# Side-chain swaps in a minibinder against a Micromonospora condensation domain protein

The starting design was an 87-residue minibinder that laid its third strand alongside a strand of its target, a condensation domain-containing protein from Micromonospora.

Target sequence: MRYLEPPEVDLFLQDLRDGPSRRFRRVVVRYASDGISVDSLAAAQQRLIDDVPELADRVRRDQGGWRYEPCPVAPEVYVETHQIDIEDEAARTRLNLERDRPLDPVMGPLIRISVLRYRSGDAHLLLALHELAARMRSSRAVMRSLLAVATPVSPPAG

Starting binder: MILEVPIDGADIDVFVLPLPDGRLVPAIIEDDDSPFDILDVRAEVDGNTLRVTRNSVRVDVRLDGPYSATALDRDGNPLPRPVRVHA

Folding the sequences together gives this model.
């Protein structure tokens, strides 16, 4: 837990001023075949948080100014499972909605990992990383860390 | 291994993941700075050949080694434009 530095305050106040929390970085991955292990992604997220604790924080105000503090709800991997093909128009709609879902630094946390699973085991993996957090770790570097430990979901009957 | 695959006027970022059983799984990466839309792109791996499709255009890429890849035409001949490979 620490106070925001002056450049971080400037960025945060711009985020508040611009309206619906649009100052976040996005990375989208199309992962072919066999799906993505949510457990592996959750473990990778925890390792990222161990390295950069602010990922699991929110921004709050006190007498001393704006500060990072632990978000009361721990970051979790958000998962949707759809009985559609990844090529369906409905899948395009779900991806665009999730890709544009705001990331609010006041509510926290500053990172969101989303998995949209489809019929064939194909998936979209999405990262939203608030620009405050992106200053500490680039969104592409974070996604590479996730992919390095991601494994396909093995069907129980397979 | 990360490849920049030139196709249909853009370089497509593809992460190729080795699984413990020896299979290779492609993952297409789009960030805010990418000149393409992930919804327009597909990738698959067959043996040591990565196939990338953007809209209706296809490029096959032979994975020659951990830091080497060659783009191929439909006849299997090397294309003149190189594939950039990153560790």
């Amino acid at each position: 837990m620490r106070y925001l530095e002056p450049p971080e305050v400037d960025l945060f106040l711009q985020d508040l001023r611009d309206g619906p929390s649009r100052r976040f970085r996005r990375v989208v991955v199309r992962y072919a075949s066999d799906g993505i292990s949510v457990d592996s992604l959750a473990a990778a997220q925890q390792r990222l948080i161990d390295d950069v604790p602010e990922l699991a924080d929110r921004v709050r105000r006190d007498q001393g100014g704006w500060r990072y503090e632990p978000c009361p709800v721990a970051p979790e991997v958000y998962v949707e499972t759809h009985q559609i093909d990844i090529e369906d128009e409905a899948a395009r709609t779900r991806l665009n909605l999730e890709r544009d879902r705001p990331l609010d630094p006041v509510m926290g946390p500053l990172i969101r990992i989303s998995v949209l699973r489809y019929r064939s085991g194909d998936a979209h993996l999405l990262l939203a990383l608030h620009e405050l957090a992106a200053r500490m770790r680039s969104s592409r570097a974070v996604m590479r860390s996730l992919l390095a430990v991601a494994t396909p979901v093995s069907p129980p009957a397979g | 291994m990360i490849l920049e695959v030139p196709i249909d006027g853009a370089d497509i970022d593809v992460f190729v993941l080795p699984l413990p059983d020896g299979r290779l799984v492609p993952a297409i990466i789009e960030d805010d700075d990418s000149p393409f839309d992930i919804l327009d792109v597909r990738a698959e791996v067959d043996g040591n050949t990565l196939r990338v499709t953007r809209n209706s255009v296809r490029v096959d890429v032979r994975l020659d080694g951990p830091y080497s890849a060659t783009a191929l035409d439909r006849d299997g001949n090397p294309l003149p434009r190189p594939v950039r490979v990153h560790a």

Binder Ile28 and Glu30 made backbone hydrogen bonds with target Arg30 and Val28. The binder's Phe15, Leu17 and Ile29 gathered around target Leu147, while a binder loop placed aspartates against target Arg25 and Arg26 and hydrophobic side chains against target Val28 and Leu95. All structures and outcomes here are predictions, with no experimental measurements behind them.

Each step altered the best design so far, called the parent.

## 1. P18A

Binder Pro18, in the second strand, had no lasting contact with the target. The prediction suggested that P18A might leave the binder about as potent as the parent, which was retained. Ala18 grazed target Thr151, and binder Leu19 left target Pro152, apparently at little cost.

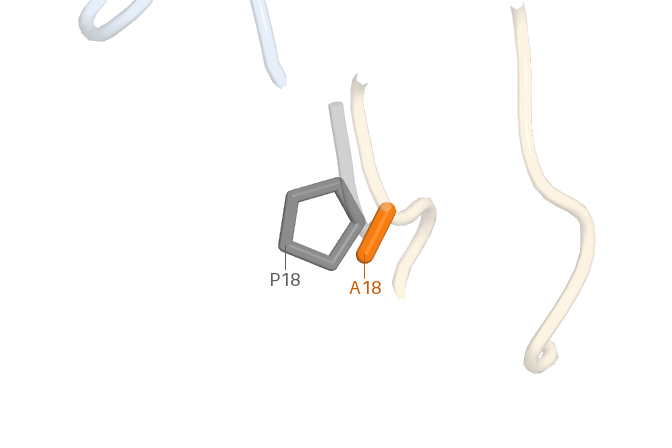
P18A is shown with no target residue near enough to draw; close-ups colour the old side chain gray, the new one orange and target residues blue. The close-ups each come from a single predicted structure, whose polar contacts are dashed; a bond that most other predictions lack is treated as absent in the text.

## 2. I28Y and D31W

In the third strand, binder Ile28 paired with the backbone of target Arg30, and Asp31 formed a salt bridge with target Arg140. With I28Y and D31W, the modelled binder appeared to bind less tightly, and both were dropped.

Tyr28 kept the backbone bond, while Trp31 lay against target Val27, Arg140 and Met143. That packing may not have repaid the lost salt bridge, although the tyrosine could share the blame.

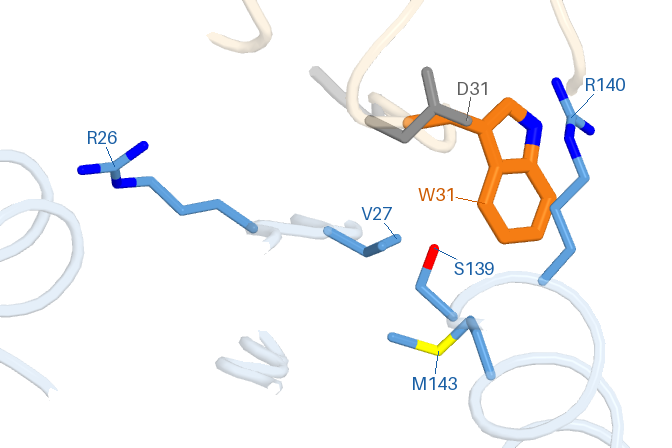
D31W is shown with target Arg26, Val27, Ser139, Arg140 and Met143.

## 3. L17Y and E30A

Binder Leu17, in the second strand, rested on target Tyr31 and Leu147, and Glu30 formed a salt bridge with target Arg99. Judged against the parent, this variant's predicted hold was neither firmer nor looser, so the parent stayed.

Tyr17 met target Tyr31 and Thr151. Ala30 kept its backbone bond, and binder Asp37 took over the bridge to Arg99, perhaps compensating for the glutamate.

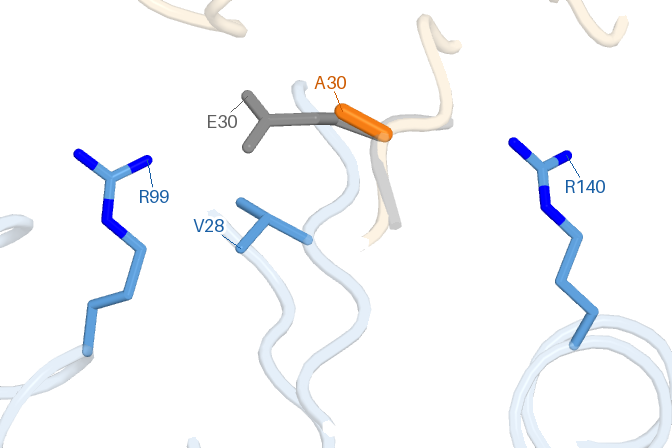
E30A is shown with target Val28, Arg99 and Arg140.

## 4. A27S and I28V

Binder Ala27 brushed target Val29, Arg30 and Tyr31, beside the backbone-paired Ile28. As for these two swaps, they made no clear difference to computed binding and were set aside. Ser27 touched the target only lightly, and the new valine preserved the strand pairing, which evidently did not require isoleucine.

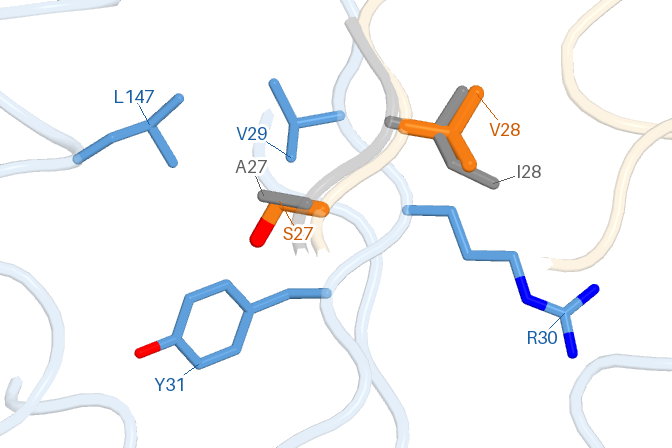
A27S and I28V are shown with target Val29, Arg30, Tyr31 and Leu147.

## 5. I38Y and R42Y

The binder's loop residue Ile38 covered target Val28, Val29 and Arg30. Its Arg42, in the fourth strand, bridged to target Glu87 near the like charge of Arg30. The swaps rendered the binder far less potent in the prediction and were rejected.

Tyr38 contacted target Val28 and Leu95, while Tyr42 leaned on target Arg30 without the salt bridge. Binder Ile28 lost its backbone bond, suggesting that one or both tyrosines disturbed the strand pairing.

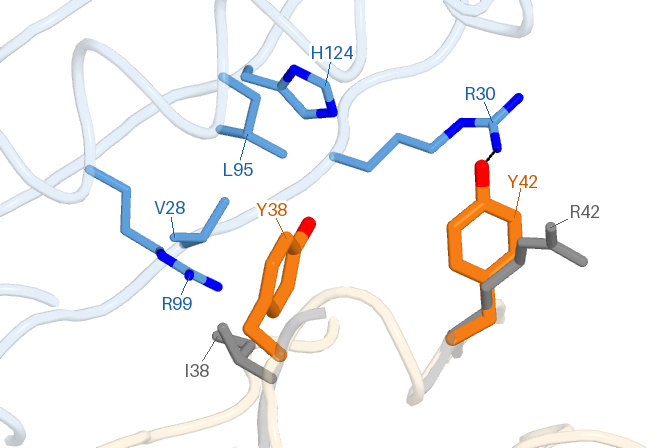
I38Y and R42Y are shown with target Val28, Arg30, Leu95, Arg99 and His124, the old binder overlaid on the new pose.

## 6. I2F and L39F

Binder Ile2, in the first strand, touched target Arg144, and loop residue Leu39 touched target Arg92 and Leu95. The prediction indicated that I2F and L39F might render the binder more potent, and this variant became the parent.

Phe2 stayed on Arg144, while Phe39 kept the old contacts and added target Ala91 and His124. The larger ring plausibly filled the space between helix and strand better, but neither swap was tested alone.

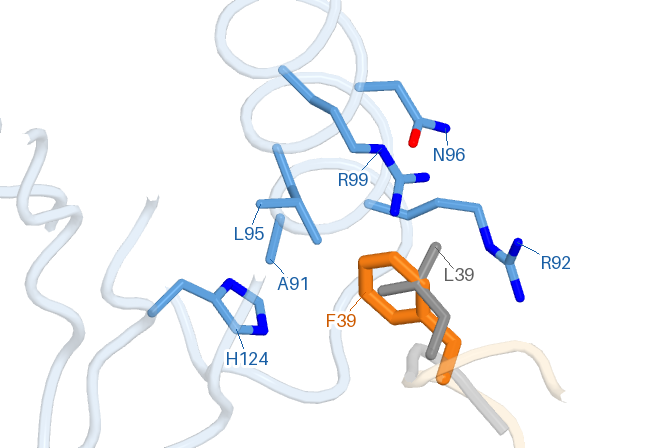
L39F is shown with target Ala91, Arg92, Leu95, Asn96, Arg99 and His124.

## 7. R84A

Binder Arg84, in the eighth strand, made no persistent target contact. With R84A, the modelled binder appeared to bind about as tightly, and the parent stood. Alanine was equally uninvolved, consistent with a position outside the interface.

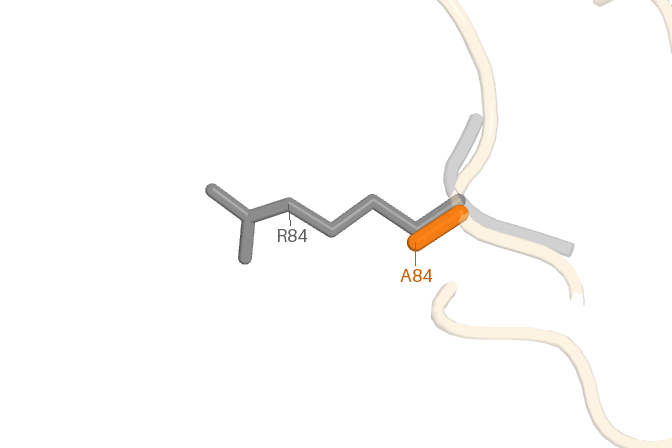
R84A is shown with no target residue near enough to draw.

## 8. V25L

Binder Val25, in the third strand, sat against target Tyr31 and Ser33. Judged against the parent, the V25L variant's computed hold was much the same, so valine stayed. Leucine retained only the Tyr31 contact, and its extra length seemed to find nothing useful.

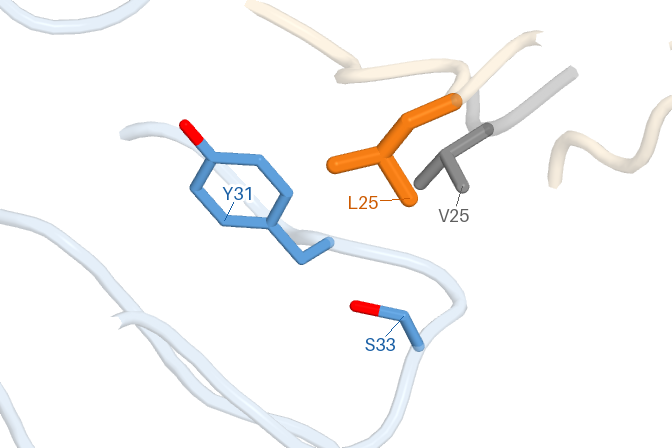
V25L is shown with target Tyr31 and Ser33.

## 9. R23K and I29V

Along the third strand, binder Arg23 bridged to target Asp34, and Ile29 contacted target Val29 and Leu147. These swaps did not appreciably change predicted binding and were not kept.

Lys23 made no steady contact, and the shorter valine no longer reached Leu147. Either those contacts mattered little, or new packing of binder Leu17 against target Tyr31 offset their loss.

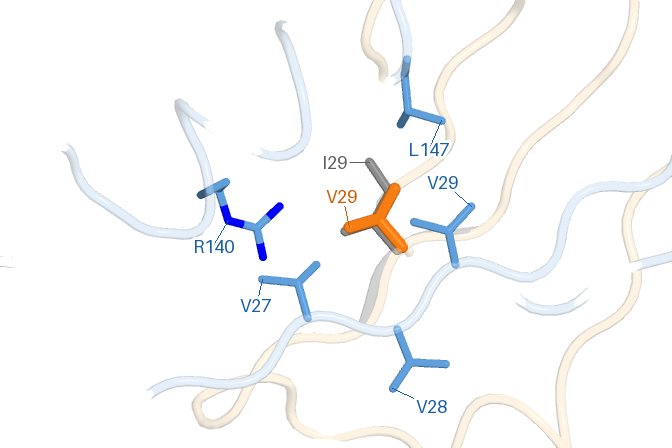
I29V is shown with target Val27, Val28, Val29, Arg140 and Leu147.

## 10. L17Y

In this parent, binder Leu17 only skimmed target Tyr31, Leu147, Ala150 and Thr151. L17Y rendered the binder more potent in the prediction and was carried forward.

The pose shifted. Tyr17 hydrogen-bonded to the backbone of target Ala32 and nestled against Gly35, Ile36 and Thr151, while binder Phe2 reached target Leu147. Tyrosine probably suited this spot by combining a ring for packing with a hydroxyl for exposed backbone. It had not made that bond in step 3, with a different parent and a companion swap, so its benefit seemed to depend on context.

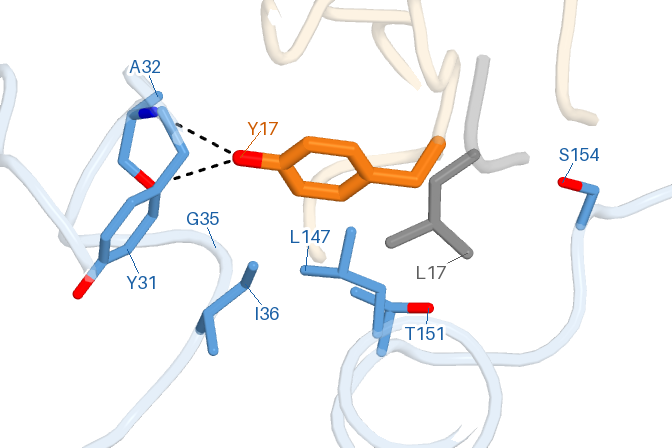
L17Y is shown with target Tyr31, Ala32, Gly35, Ile36, Leu147, Thr151 and Ser154.

## 11. F2A and L19M

Binder Phe2 lay across target Arg144 and Leu147, and Leu19, in the second strand, touched target Asp34. With F2A and L19M, the modelled binder appeared to bind less tightly, so the parent remained.

Ala2 scarcely reached Arg144, and Met19 met target Pro152. The pose moved, and binder Tyr17 traded its bond to target Ala32 for one to Tyr31. Removing the ring from the helix surface was a plausible cause, though methionine may also have contributed.

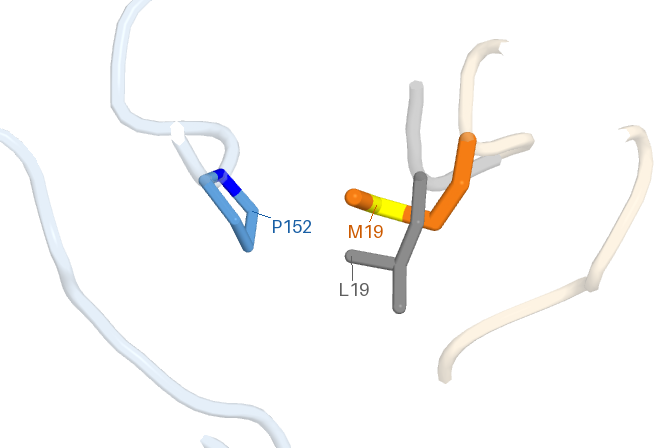
L19M is shown with target Pro152, the old binder overlaid on the new pose.

## 12. E30A and R81I

Binder Glu30 paired with the backbone of target Val28 and bridged to Arg99, while the binder's loop residue Arg81 had no regular target contact. With E30A and R81I, the modelled binder appeared to bind more tightly and became the parent.

Ala30 kept the backbone bond, Ile81 stayed off the interface, and binder Phe39 regained target Ala91. The salt bridge seemed dispensable, but the contacts did not clearly explain the gain or assign it to either swap.

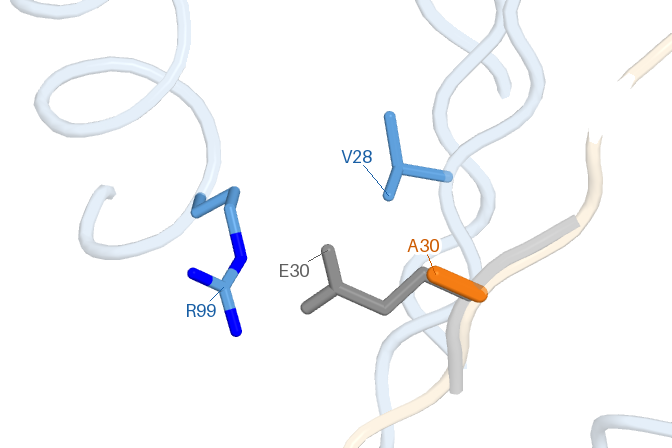
E30A is shown with target Val28 and Arg99.

## 13. Y17W and H86D

Binder Tyr17 bonded to target Ala32 and touched Gly35, Ile36 and Thr151. Binder His86, in the eighth strand, grazed target Arg144. Judged against the parent, the variant's predicted hold was looser, and it was discarded.

Trp17 bonded instead to the backbone of target Leu147 and Ala150, amid broad packing, and Asp86 bridged to Arg144. Binder Phe15, Val25 and Ile38 each lost some packing. The larger ring may have unsettled the fit, though its effect was not isolated.

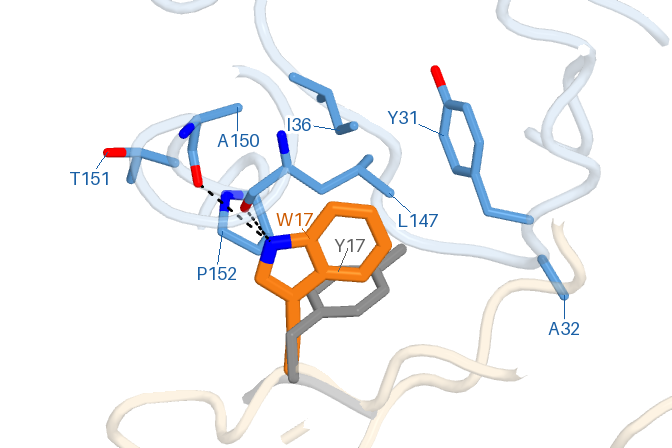
Y17W is shown with target Tyr31, Ala32, Ile36, Leu147, Ala150, Thr151 and Pro152.

## 14. V14F and T49V

Binder Val14 and Thr49, in the second and fifth strands, had no stable target contacts. As for V14F and T49V, they left computed binding about level and were not adopted. Neither new side chain engaged the target, which probably explained the tie, despite a new bridge from binder Glu4 to target Arg144.

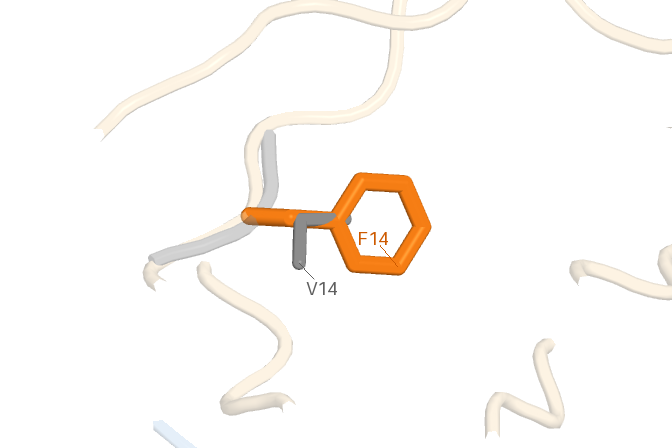
V14F is shown with no target residue near enough to draw.

## 15. F15A

Binder Phe15, in the second strand, pressed against target Leu147 and Thr151. F15A rendered the binder far less potent in the prediction, so phenylalanine stayed.

Ala15 lost touch with the target. Binder Phe2 also left target Leu147, and Tyr17 lost target Ala32 and Gly35. The Phe15 ring therefore seemed both to cover hydrophobic surface and to keep the neighbouring aromatics in place.

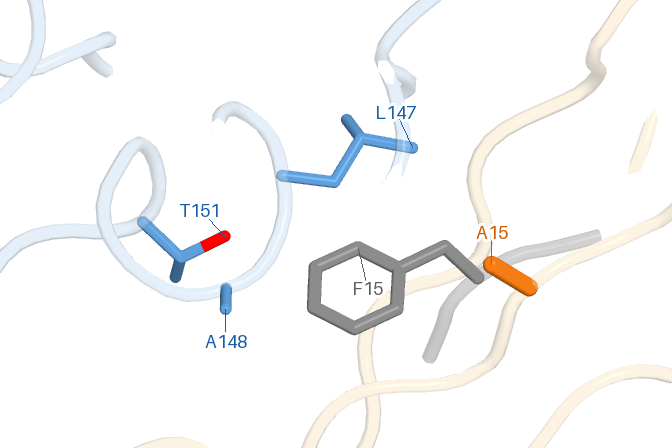
F15A is shown with target Leu147, Ala148 and Thr151.

## 16. A30R and I38F

Binder Ala30 paired with the backbone of target Val28, and Ile38 lay over target Val28, Val29 and Arg30. The prediction suggested that these swaps might render the binder far less potent, and neither was kept.

The new arginine preserved the backbone bond but brought positive charge near target Arg99. Phe38 kept the old packing and added a backbone hydrogen bond to target Arg30, yet binder Phe39 slid from target Ala91 and Leu95 toward Glu87. Repulsion, loop crowding or both could have been responsible.

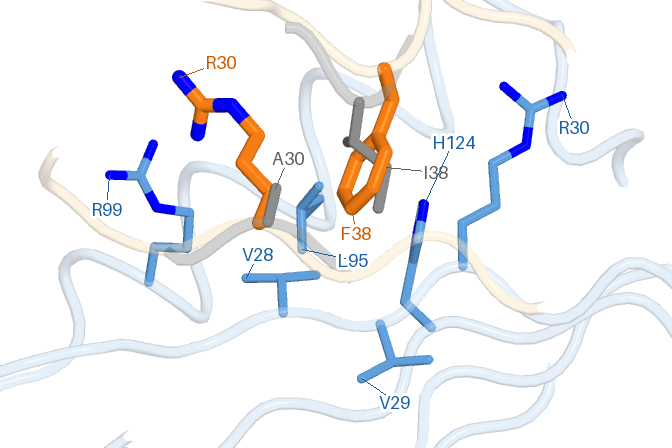
I38F and A30R are shown with target Val28, Val29, Arg30, Leu95, Arg99 and His124.

## 17. F15E and P18A

Binder Phe15 covered target Leu147 and Thr151, while Pro18 brushed target Pro152 and Val153. With F15E and P18A, the modelled binder appeared to bind far less tightly, and the parent was retained.

Glu15 bridged to target Arg144, and Ala18 had no steady contact. Binder Phe2 and Tyr17 suffered the same losses as with F15A. Since P18A had been neutral in an earlier parent, the missing ring was the likelier cause.

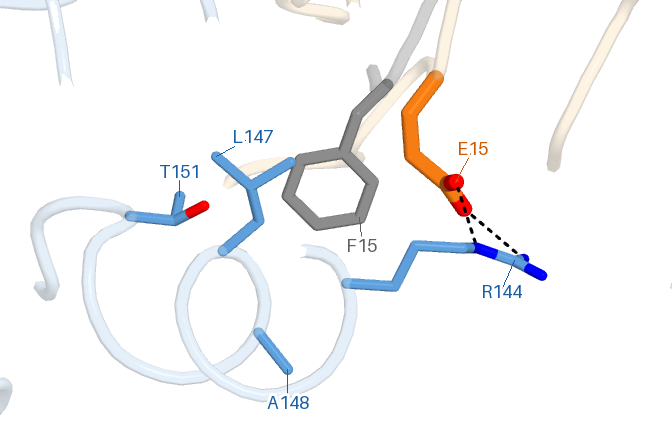
F15E is shown with target Arg144, Leu147, Ala148 and Thr151.

## The resulting design and what the target wants

The best design came from step 12 and carried I2F, L17Y, E30A, L39F and R81I. It was predicted to bind far better than the start, with a confidently modelled interface.

Final binder: MFLEVPIDGADIDVFVYPLPDGRLVPAIIADDDSPFDIFDVRAEVDGNTLRVTRNSVRVDVRLDGPYSATALDRDGNPLPIPVRVHA

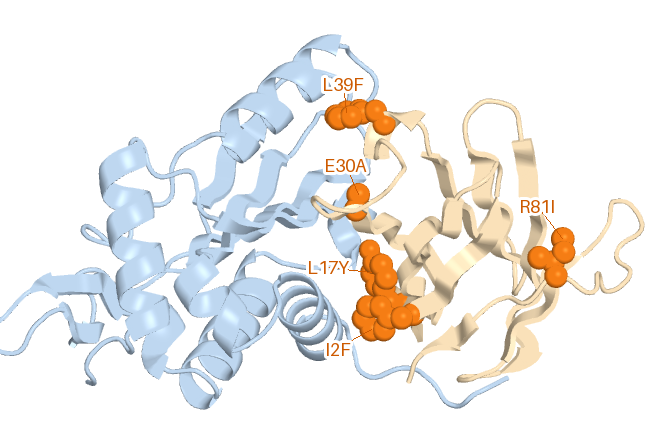
The final complex is shown with the target pale blue, the binder pale orange and side chains that differ from the start as orange spheres.

The predictions favored a binder strand paired through positions 28 and 30 with the backbone of target Arg30 and Val28. Isoleucine or valine served at binder position 28, and alanine sufficed at 30.

They also favored aromatic cover around target Leu147 and Thr151. Binder Phe15 had the clearest support, with Phe2 alongside and Tyr17 reaching the backbone of target Ala32. In the binder's loop, the preferred pair was Ile38 on the target strand and Phe39 against target Leu95 and His124.

Around this core, binder Asp13, Asp31, Asp32, Asp33 and Asp37 met the target's arginines, and binder Arg42 met target Glu87, although none of these bridges was tested alone.

The predictions argued most directly against making position 15 small or acidic. Aromatics at 28 or 38, tryptophan at 17 or 31, tyrosine at 42, alanine at 2 and arginine at 30 also deserve caution, though each appeared only in paired swaps. Added bulk or a new salt bridge did not improve predicted binding when the aromatic packing or strand pairing gave way.